Q: The target is an AlpA family phage regulatory protein from Eubacteriales, possibly just one domain of it, and the binder is a nanobody.

Target sequence: MEYPKKVMNKKELLDMGFTRSYLDRAISVPGQTFAWRMNPANKSSPVMFDTQKFDQWRLREIAVAERARNQRQVVM

Starting nanobody: EVQLVESGGGLVQAGGSLRLSCAASGSFSSFIVMGWYRQAPGKQRVVVASITSSDVTFYSNSVKGRFTISRDNAKNTVYLQMNSLKPEDTAVYYCWLTLSIDDTYWGQGTQVTVSS

Here is the predicted structure of the unmutated complex.
């Protein structure tokens, strides 16, 4: 997936069609390395995303979900 | 625990240069972003510059073109080269490091004073 900027805030990603629930879940993943607050002293400041790392995480999430679905279909 | 040690502050004449250093130590395997913010007396803390673990940089408009942030990956150290200093740059400069979105560590600050 192509992103217009190397770093984008949450609003910009929503404008691309990501849902708020998806982005909030991504932000909350323990150990994630792609999202941070623009100003860590201000919790109202925007959350910023490294778009390359976010997309790598997103593609891994898709692959995990696909594997789990295939395993459920095979188990008898 | 993470500790941040800042150095390089001081008194300098307008038009001069300073280089700030911030070394991070402690128990962590990776980080998301390191940066500098400053606080002048009676003012809010403002982000000056930041750099991600992928070397993507941000500069506030007030310092763009005058300040340069860089880091040494082997030492978890961030630098702020401050050129063409102005009296308006007078503040306490704090280093920070973010391990996760709400897991941020702060230095004790170093005073930068720019005289006219």
């Amino acid at each position: 997936m192509e992103y217009p900027k190397k770093v984008m805030n949450k609003k910009e990603l929503l404008d691309m069609g990501f849902t708020r629930s998806y982005l909030d879940r991504a932000i909350s993943v323990p150990g994630q390395t792609f999202a941070w607050r623009m100003n860590p002293a201000n919790k109202s400041s925007p959350v910023m995303f490294d778009t390359q790392k976010f997309d790598q995480w997103r593609l891994r999430e898709i692959a995990v979900a696909e594997r789990a679905r295939n395993q459920r279909q095979v188990v008898m | 625990e993470v500790q941040l040690v800042e150095s390089g502050g001081g008194l300098v004449q307008a038009g001069g240069s300073l280089r700030l250093s911030c070394a991070a130590s402690g128990s962590f395997s990776s980080f998301i972003v390191m940066g500098w913010y400053r606080q002048a007396p009676g003012k809010q803390r403002v982000v000056v510059a930041s750099i991600t673990s992928s070397d993507v940089t941000f500069y506030s408009n007030s310092v763009k073109g005058r300040f340069t942030i860089s880091r040494d990956n082997a030492k978890n150290t961030v630098y702020l080269q401050m050129n063409s200093l102005k009296p308006e740059d007078t503040a306490v400069y704090y280093c920070w490091l973010t391990l996760s979105i709400d897991d941020t560590y702060w230095g004790q600050g170093t005073q930068v004073t720019v005289s006219s």

How does the starting design sit?

A: All structures and binding effects here are computed, with nothing measured. Numbering runs sequentially along each chain, without an antibody scheme.

The binder's Ile32 and Val33 in CDR1, Thr52 in CDR2 and Ile101 in CDR3 gather around target Trp36. Binder Trp96, Thr104 and Trp106 meet target Pro40. Binder Ser53 and Ser54 hydrogen-bond to target Lys53 and Asp50 respectively, and binder Asp102 forms a salt bridge with target Arg37.

Q: What does swapping the binder's serine 54 to threonine do?

A: The serine bonds to target Asp50, and computed binding holds level after the swap. Threonine makes the same bond, probably because it also has a hydroxyl. Serine stays.

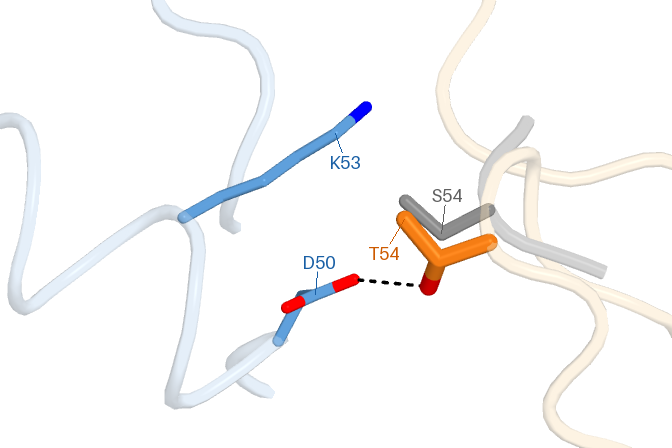
Serine 54 to threonine beside target Asp50 and Lys53, with the old side chain gray, the new one orange and target residues blue. Each close-up shows one of several predicted models, with close polar atoms joined by dashes; the text goes by what most predictions agree on, which may be fewer bonds.

Q: And tryptophan 96 to leucine, in CDR3?

A: The tryptophan rests on target Pro40. This candidate comes out ahead in the prediction and becomes the working design. Leucine still meets Pro40, while binder framework Tyr37 now touches target Asn39 and Pro40 and hydrogen-bonds to the backbone of target Met38. The smaller side chain may let the framework settle closer, outweighing losses that include the bond from binder Ser54 to target Asp50.

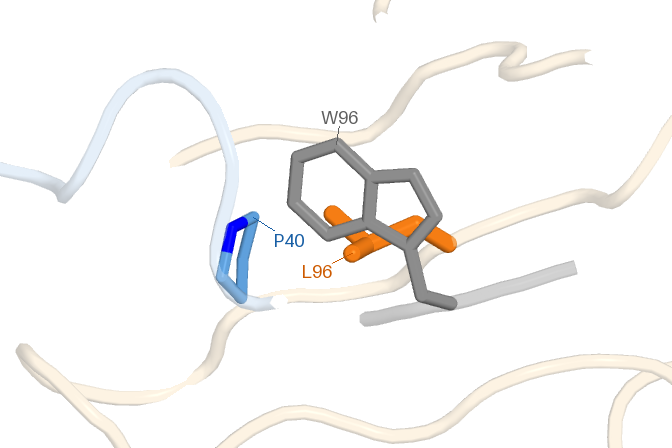
Tryptophan 96 to leucine, with target Pro40.

Q: What about isoleucine 32 to glutamate?

A: The isoleucine lies against target Thr33, Ala35 and Trp36. Computed binding goes down sharply. Glutamate keeps only Thr33, and binder Thr52 loses a hydrogen bond to target Asp50. A charge probably suits this largely nonpolar patch poorly.

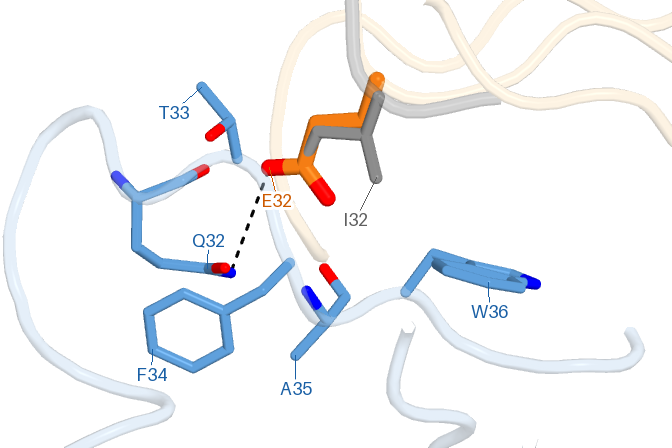
Isoleucine 32 to glutamate, with target Gln32 through Trp36.

Q: Valine 33 to isoleucine?

A: The valine touches target Trp36, and the swap comes out behind in the prediction. Isoleucine still reaches the ring, but binder Phe58 leaves target Met48. The added bulk may shift the neighboring fit.

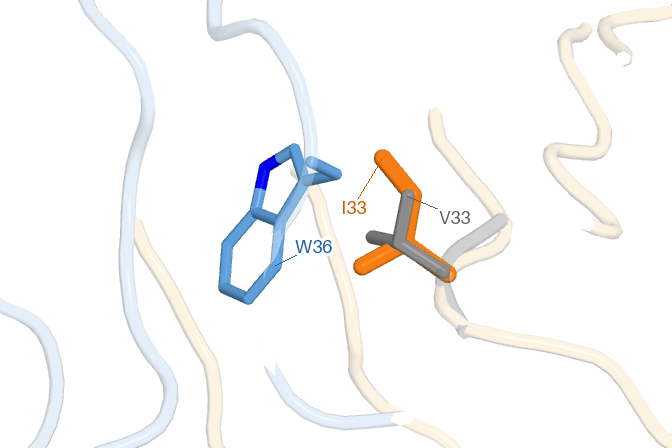
Valine 33 to isoleucine, with target Trp36.

Q: How does isoleucine 32 to methionine fare?

A: With isoleucine replaced at target Thr33, Ala35 and Trp36, computed binding goes down. Methionine meets target Gln32 and Thr33 but misses Trp36, and binder Ile101 loses target Ile27. Being nonpolar is apparently insufficient if the side chain is long.

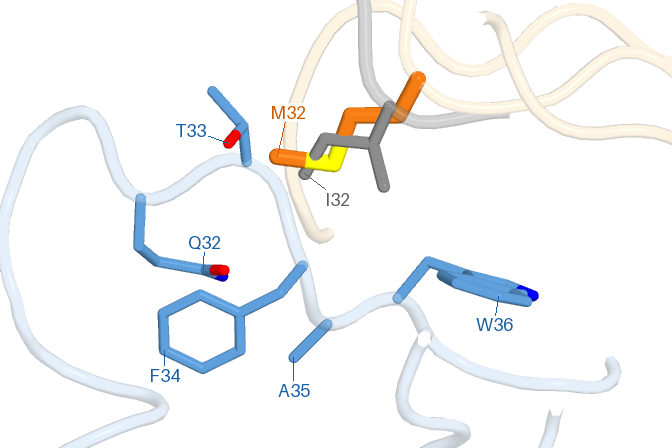
Isoleucine 32 to methionine, with target Gln32 through Trp36.

Q: And isoleucine 32 to alanine?

A: Starting from those same isoleucine contacts, this candidate comes out ahead in the prediction, so Ala32 joins Leu96 in the working design. Alanine keeps target Thr33 and Trp36. Binder Ser54 regains its bond to target Asp50, while binder Arg45 and Ser100 reach target Ala41 and Gly31 respectively. A compact side chain seems to let the surrounding surfaces close together.

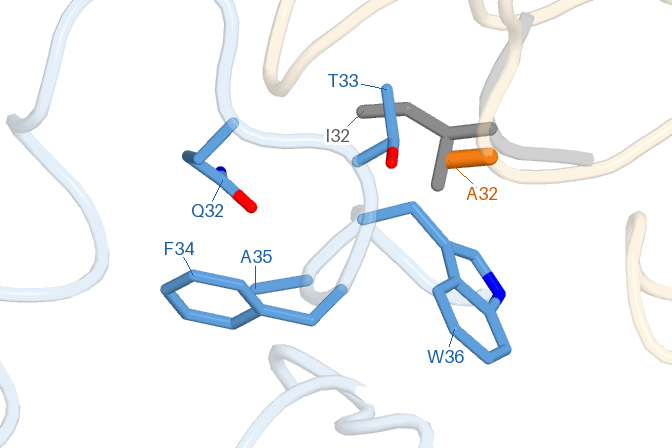
Isoleucine 32 to alanine, with target Gln32 through Trp36.

Q: What happens with phenylalanine 58 to leucine, in CDR2?

A: In the working design, the ring has no lasting contact with the target. Computed binding goes up, and Leu58 is carried forward. It nestles against target Val7, suggesting that a smaller, branched side chain fits this nonpolar spot better.

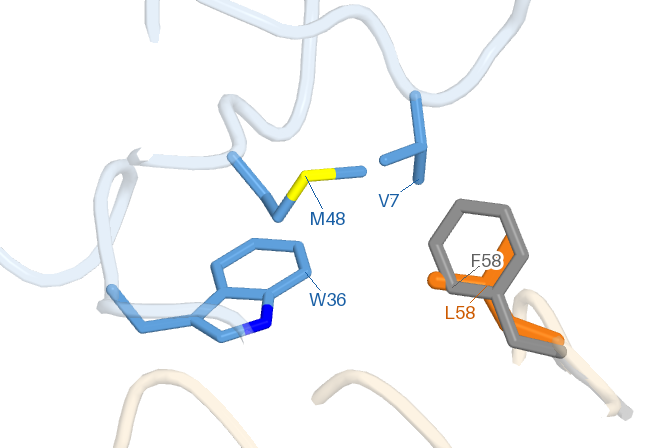
Phenylalanine 58 to leucine, with target Val7, Trp36 and Met48.

Q: Phenylalanine 31 to arginine, in CDR1?

A: The phenylalanine hydrogen-bonds through its backbone to target Lys53. The candidate falls far behind in the prediction. Arginine only grazes target Thr33 and Lys53, and binder Ala32 loses target Thr33 and Trp36. The ring may help hold the loop in shape.

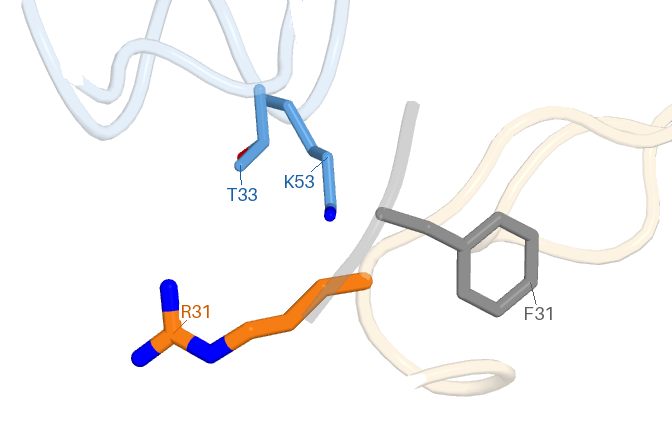
Phenylalanine 31 to arginine, with target Thr33 and Lys53.

Q: What does serine 54 to threonine do in the current working design?

A: The serine bonds to target Asp50, and computed binding is again about unchanged. Threonine keeps the bond and adds contact with target Lys53, apparently to little effect. The swap is not kept.

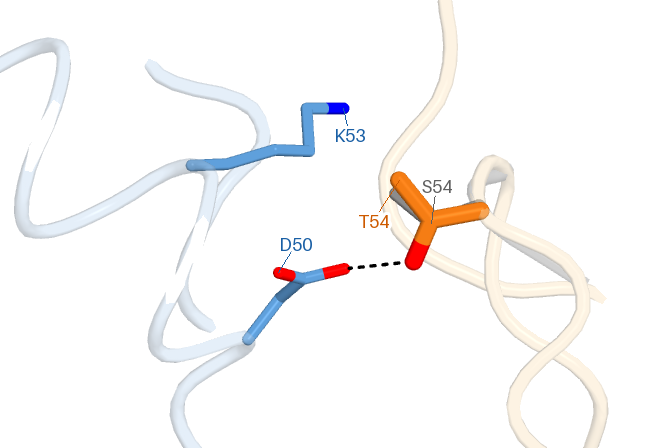
Serine 54 to threonine, with target Asp50 and Lys53.

Q: Alanine 32 to tyrosine?

A: The alanine sits against target Thr33 and Trp36. Computed binding drops steeply. Tyrosine finds no stable contact, and binder Phe31 takes over that patch. Binder Ser53 loses its bond to target Lys53, and binder Leu58 leaves target Val7. The large ring probably does not fit and displaces the loop.

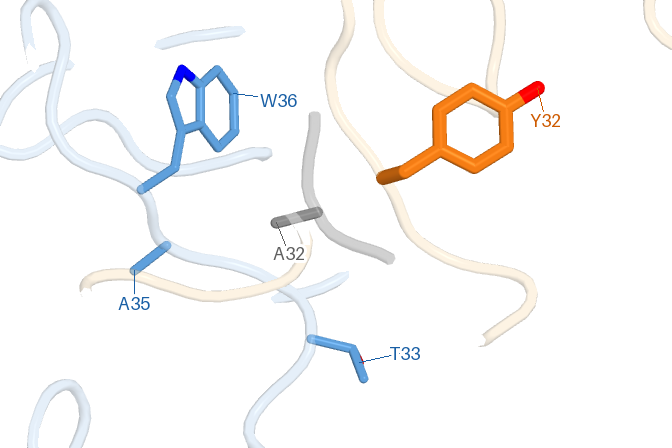
Alanine 32 to tyrosine, with target Thr33, Ala35 and Trp36.

Q: How about serine 54 to arginine?

A: This replaces the hydroxyl partner of target Asp50, and the prediction comes out about even. Arginine forms a salt bridge with Asp50, hydrogen-bonds to target Gln52 and lies against target Lys53. The cost of ordering and desolvating a long, charged side chain may cancel those gains. Serine remains.

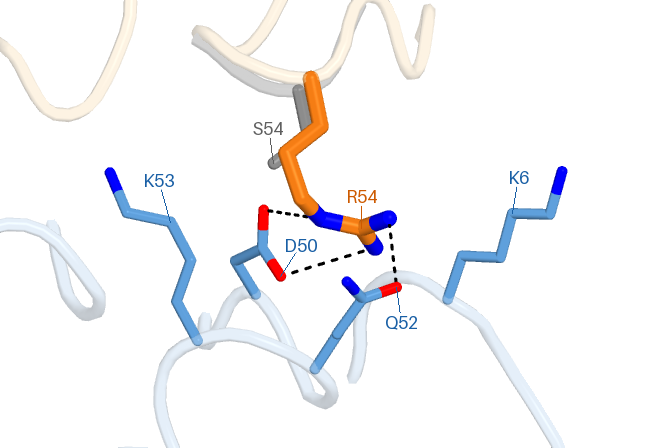
Serine 54 to arginine, with target Lys6, Asp50, Gln52 and Lys53.

Q: Serine 100 to threonine, in CDR3?

A: The serine touches target Gly31 and hydrogen-bonds to the backbone of target Gln32. Computed binding hardly moves. Threonine makes both contacts, its extra methyl seemingly adding nothing, so serine stays.

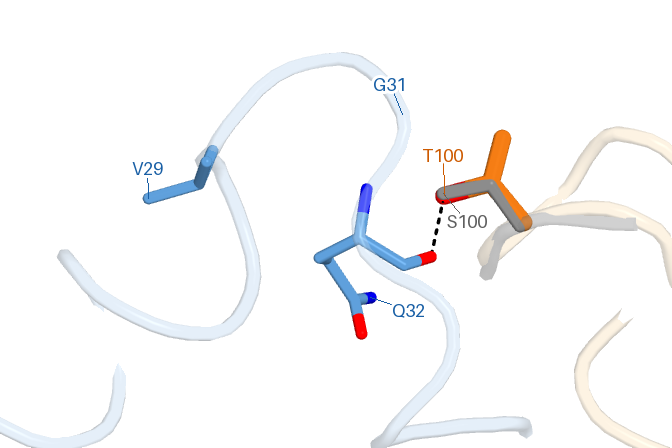
Serine 100 to threonine, with target Val29, Gly31 and Gln32.

Q: And serine 30 to histidine?

A: This CDR1 serine merely brushes target Thr33. The candidate roughly ties in the prediction and is set aside. Histidine makes equally faint contact, which suggests a position at the rim of the interface.

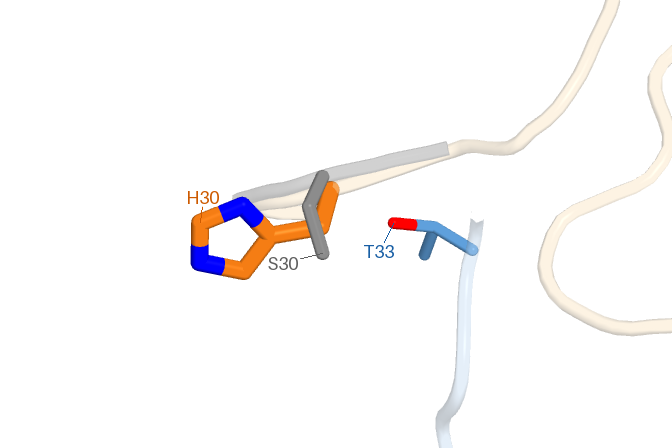
Serine 30 to histidine, with target Thr33.

Q: What about phenylalanine 31 to glycine?

A: The phenylalanine's backbone bonds to target Lys53. Computed binding goes down a long way. Glycine scarcely reaches target Thr33 and Lys53, binder Ala32 comes off its patch, and binder Ser54 loses target Asp50. Removing the ring and adding flexibility probably unsettles the loop.

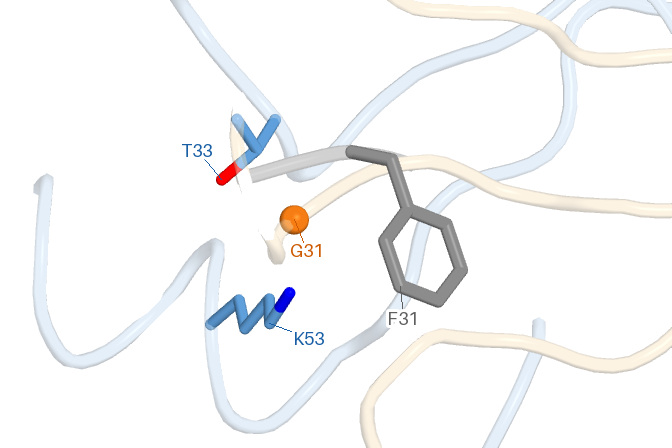
Phenylalanine 31 to glycine, with target Thr33 and Lys53.

Q: Threonine 52 to tyrosine?

A: The threonine leans on target Trp36. This candidate comes out far behind in the prediction. Its placement on the target is too uncertain to describe new contacts, so crowding by the larger ring is only a guess.

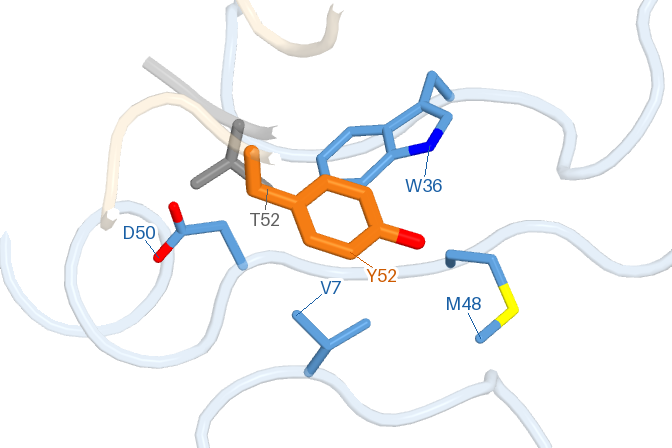
Threonine 52 to tyrosine, with target Val7, Trp36, Met48 and Asp50.

Q: How does valine 33 to alanine fare?

A: The valine contacts target Trp36, and computed binding stays about level. Alanine keeps that contact, and binder Thr98 also reaches the ring, perhaps making up for the lost bulk. Valine is retained.

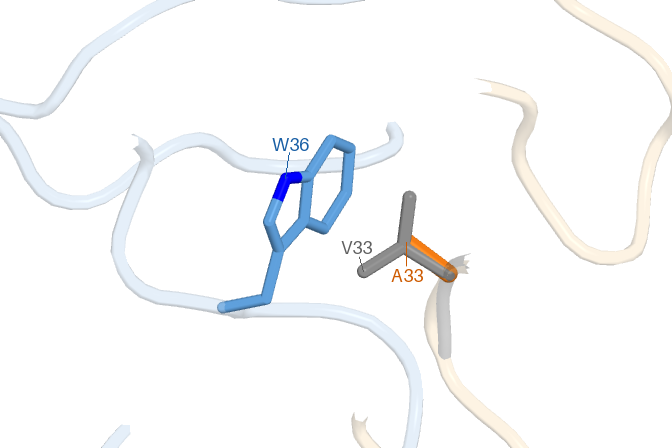
Valine 33 to alanine, with target Trp36.

Q: Aspartate 102 to serine, in CDR3?

A: The aspartate forms salt bridges with target Arg37 and Lys43. The prediction is essentially unchanged, although serine has no persistent contact with the target. The bridges may contribute little because water competes for the charges. Aspartate stays.

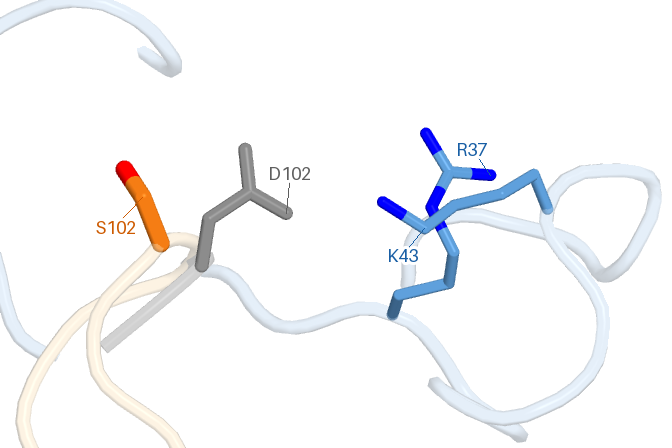
Aspartate 102 to serine, with target Arg37 and Lys43.

Q: And phenylalanine 31 to valine?

A: The phenylalanine has its backbone bond to target Lys53, and the swap comes out behind in the prediction. Valine only skims target Thr33 and Lys53, while binder Ala32 loses target Trp36 and binder Ser100 loses target Gly31. A smaller hydrophobic group may supply only part of the ring's support.

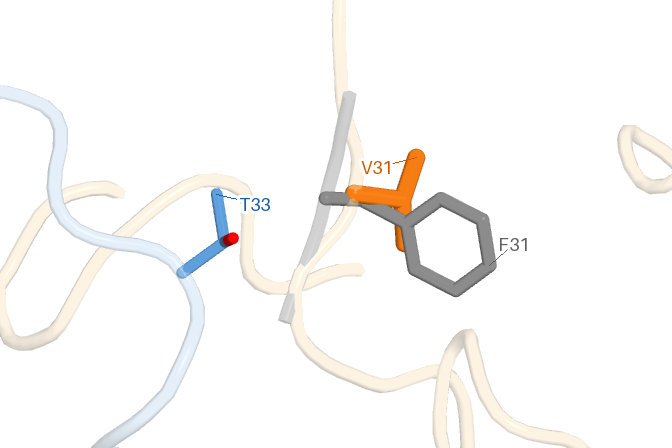
Phenylalanine 31 to valine, with target Thr33.

Q: Which design is best overall?

A: It combines tryptophan 96 to leucine, isoleucine 32 to alanine and phenylalanine 58 to leucine. It comes out far ahead of the start in the prediction, with a confidently modelled interface.

Final sequence: EVQLVESGGGLVQAGGSLRLSCAASGSFSSFAVMGWYRQAPGKQRVVVASITSSDVTLYSNSVKGRFTISRDNAKNTVYLQMNSLKPEDTAVYYCLLTLSIDDTYWGQGTQVTVSS

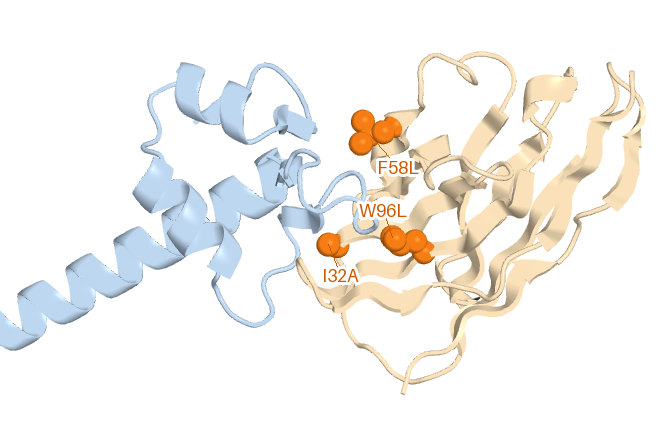
The final complex, with the target pale blue, the binder pale orange and side chains that differ from the start as orange spheres.

Q: What does this target want from a binder?

A: The predictions favor a close, uncrowded fit around target Trp36, with binder alanine at 32, valine or alanine at 33 and threonine at 52. They favor leucine at binder 96, beside target Pro40, and at binder 58, against target Val7. Binder Phe31 is preferred over every replacement tried, probably as support for its loop. Binder Tyr37, Ser53, Ile101, Thr104 and Trp106 also carry the interface, though no swap tests them.

Extra polar contacts at binder 54 bring no computed gain, and the swaps at binder 30, 100 and 102 matter little. In the binder, the predictions argue against long, charged or aromatic side chains at 32, added bulk at 33 or 52, and losing the ring at 31.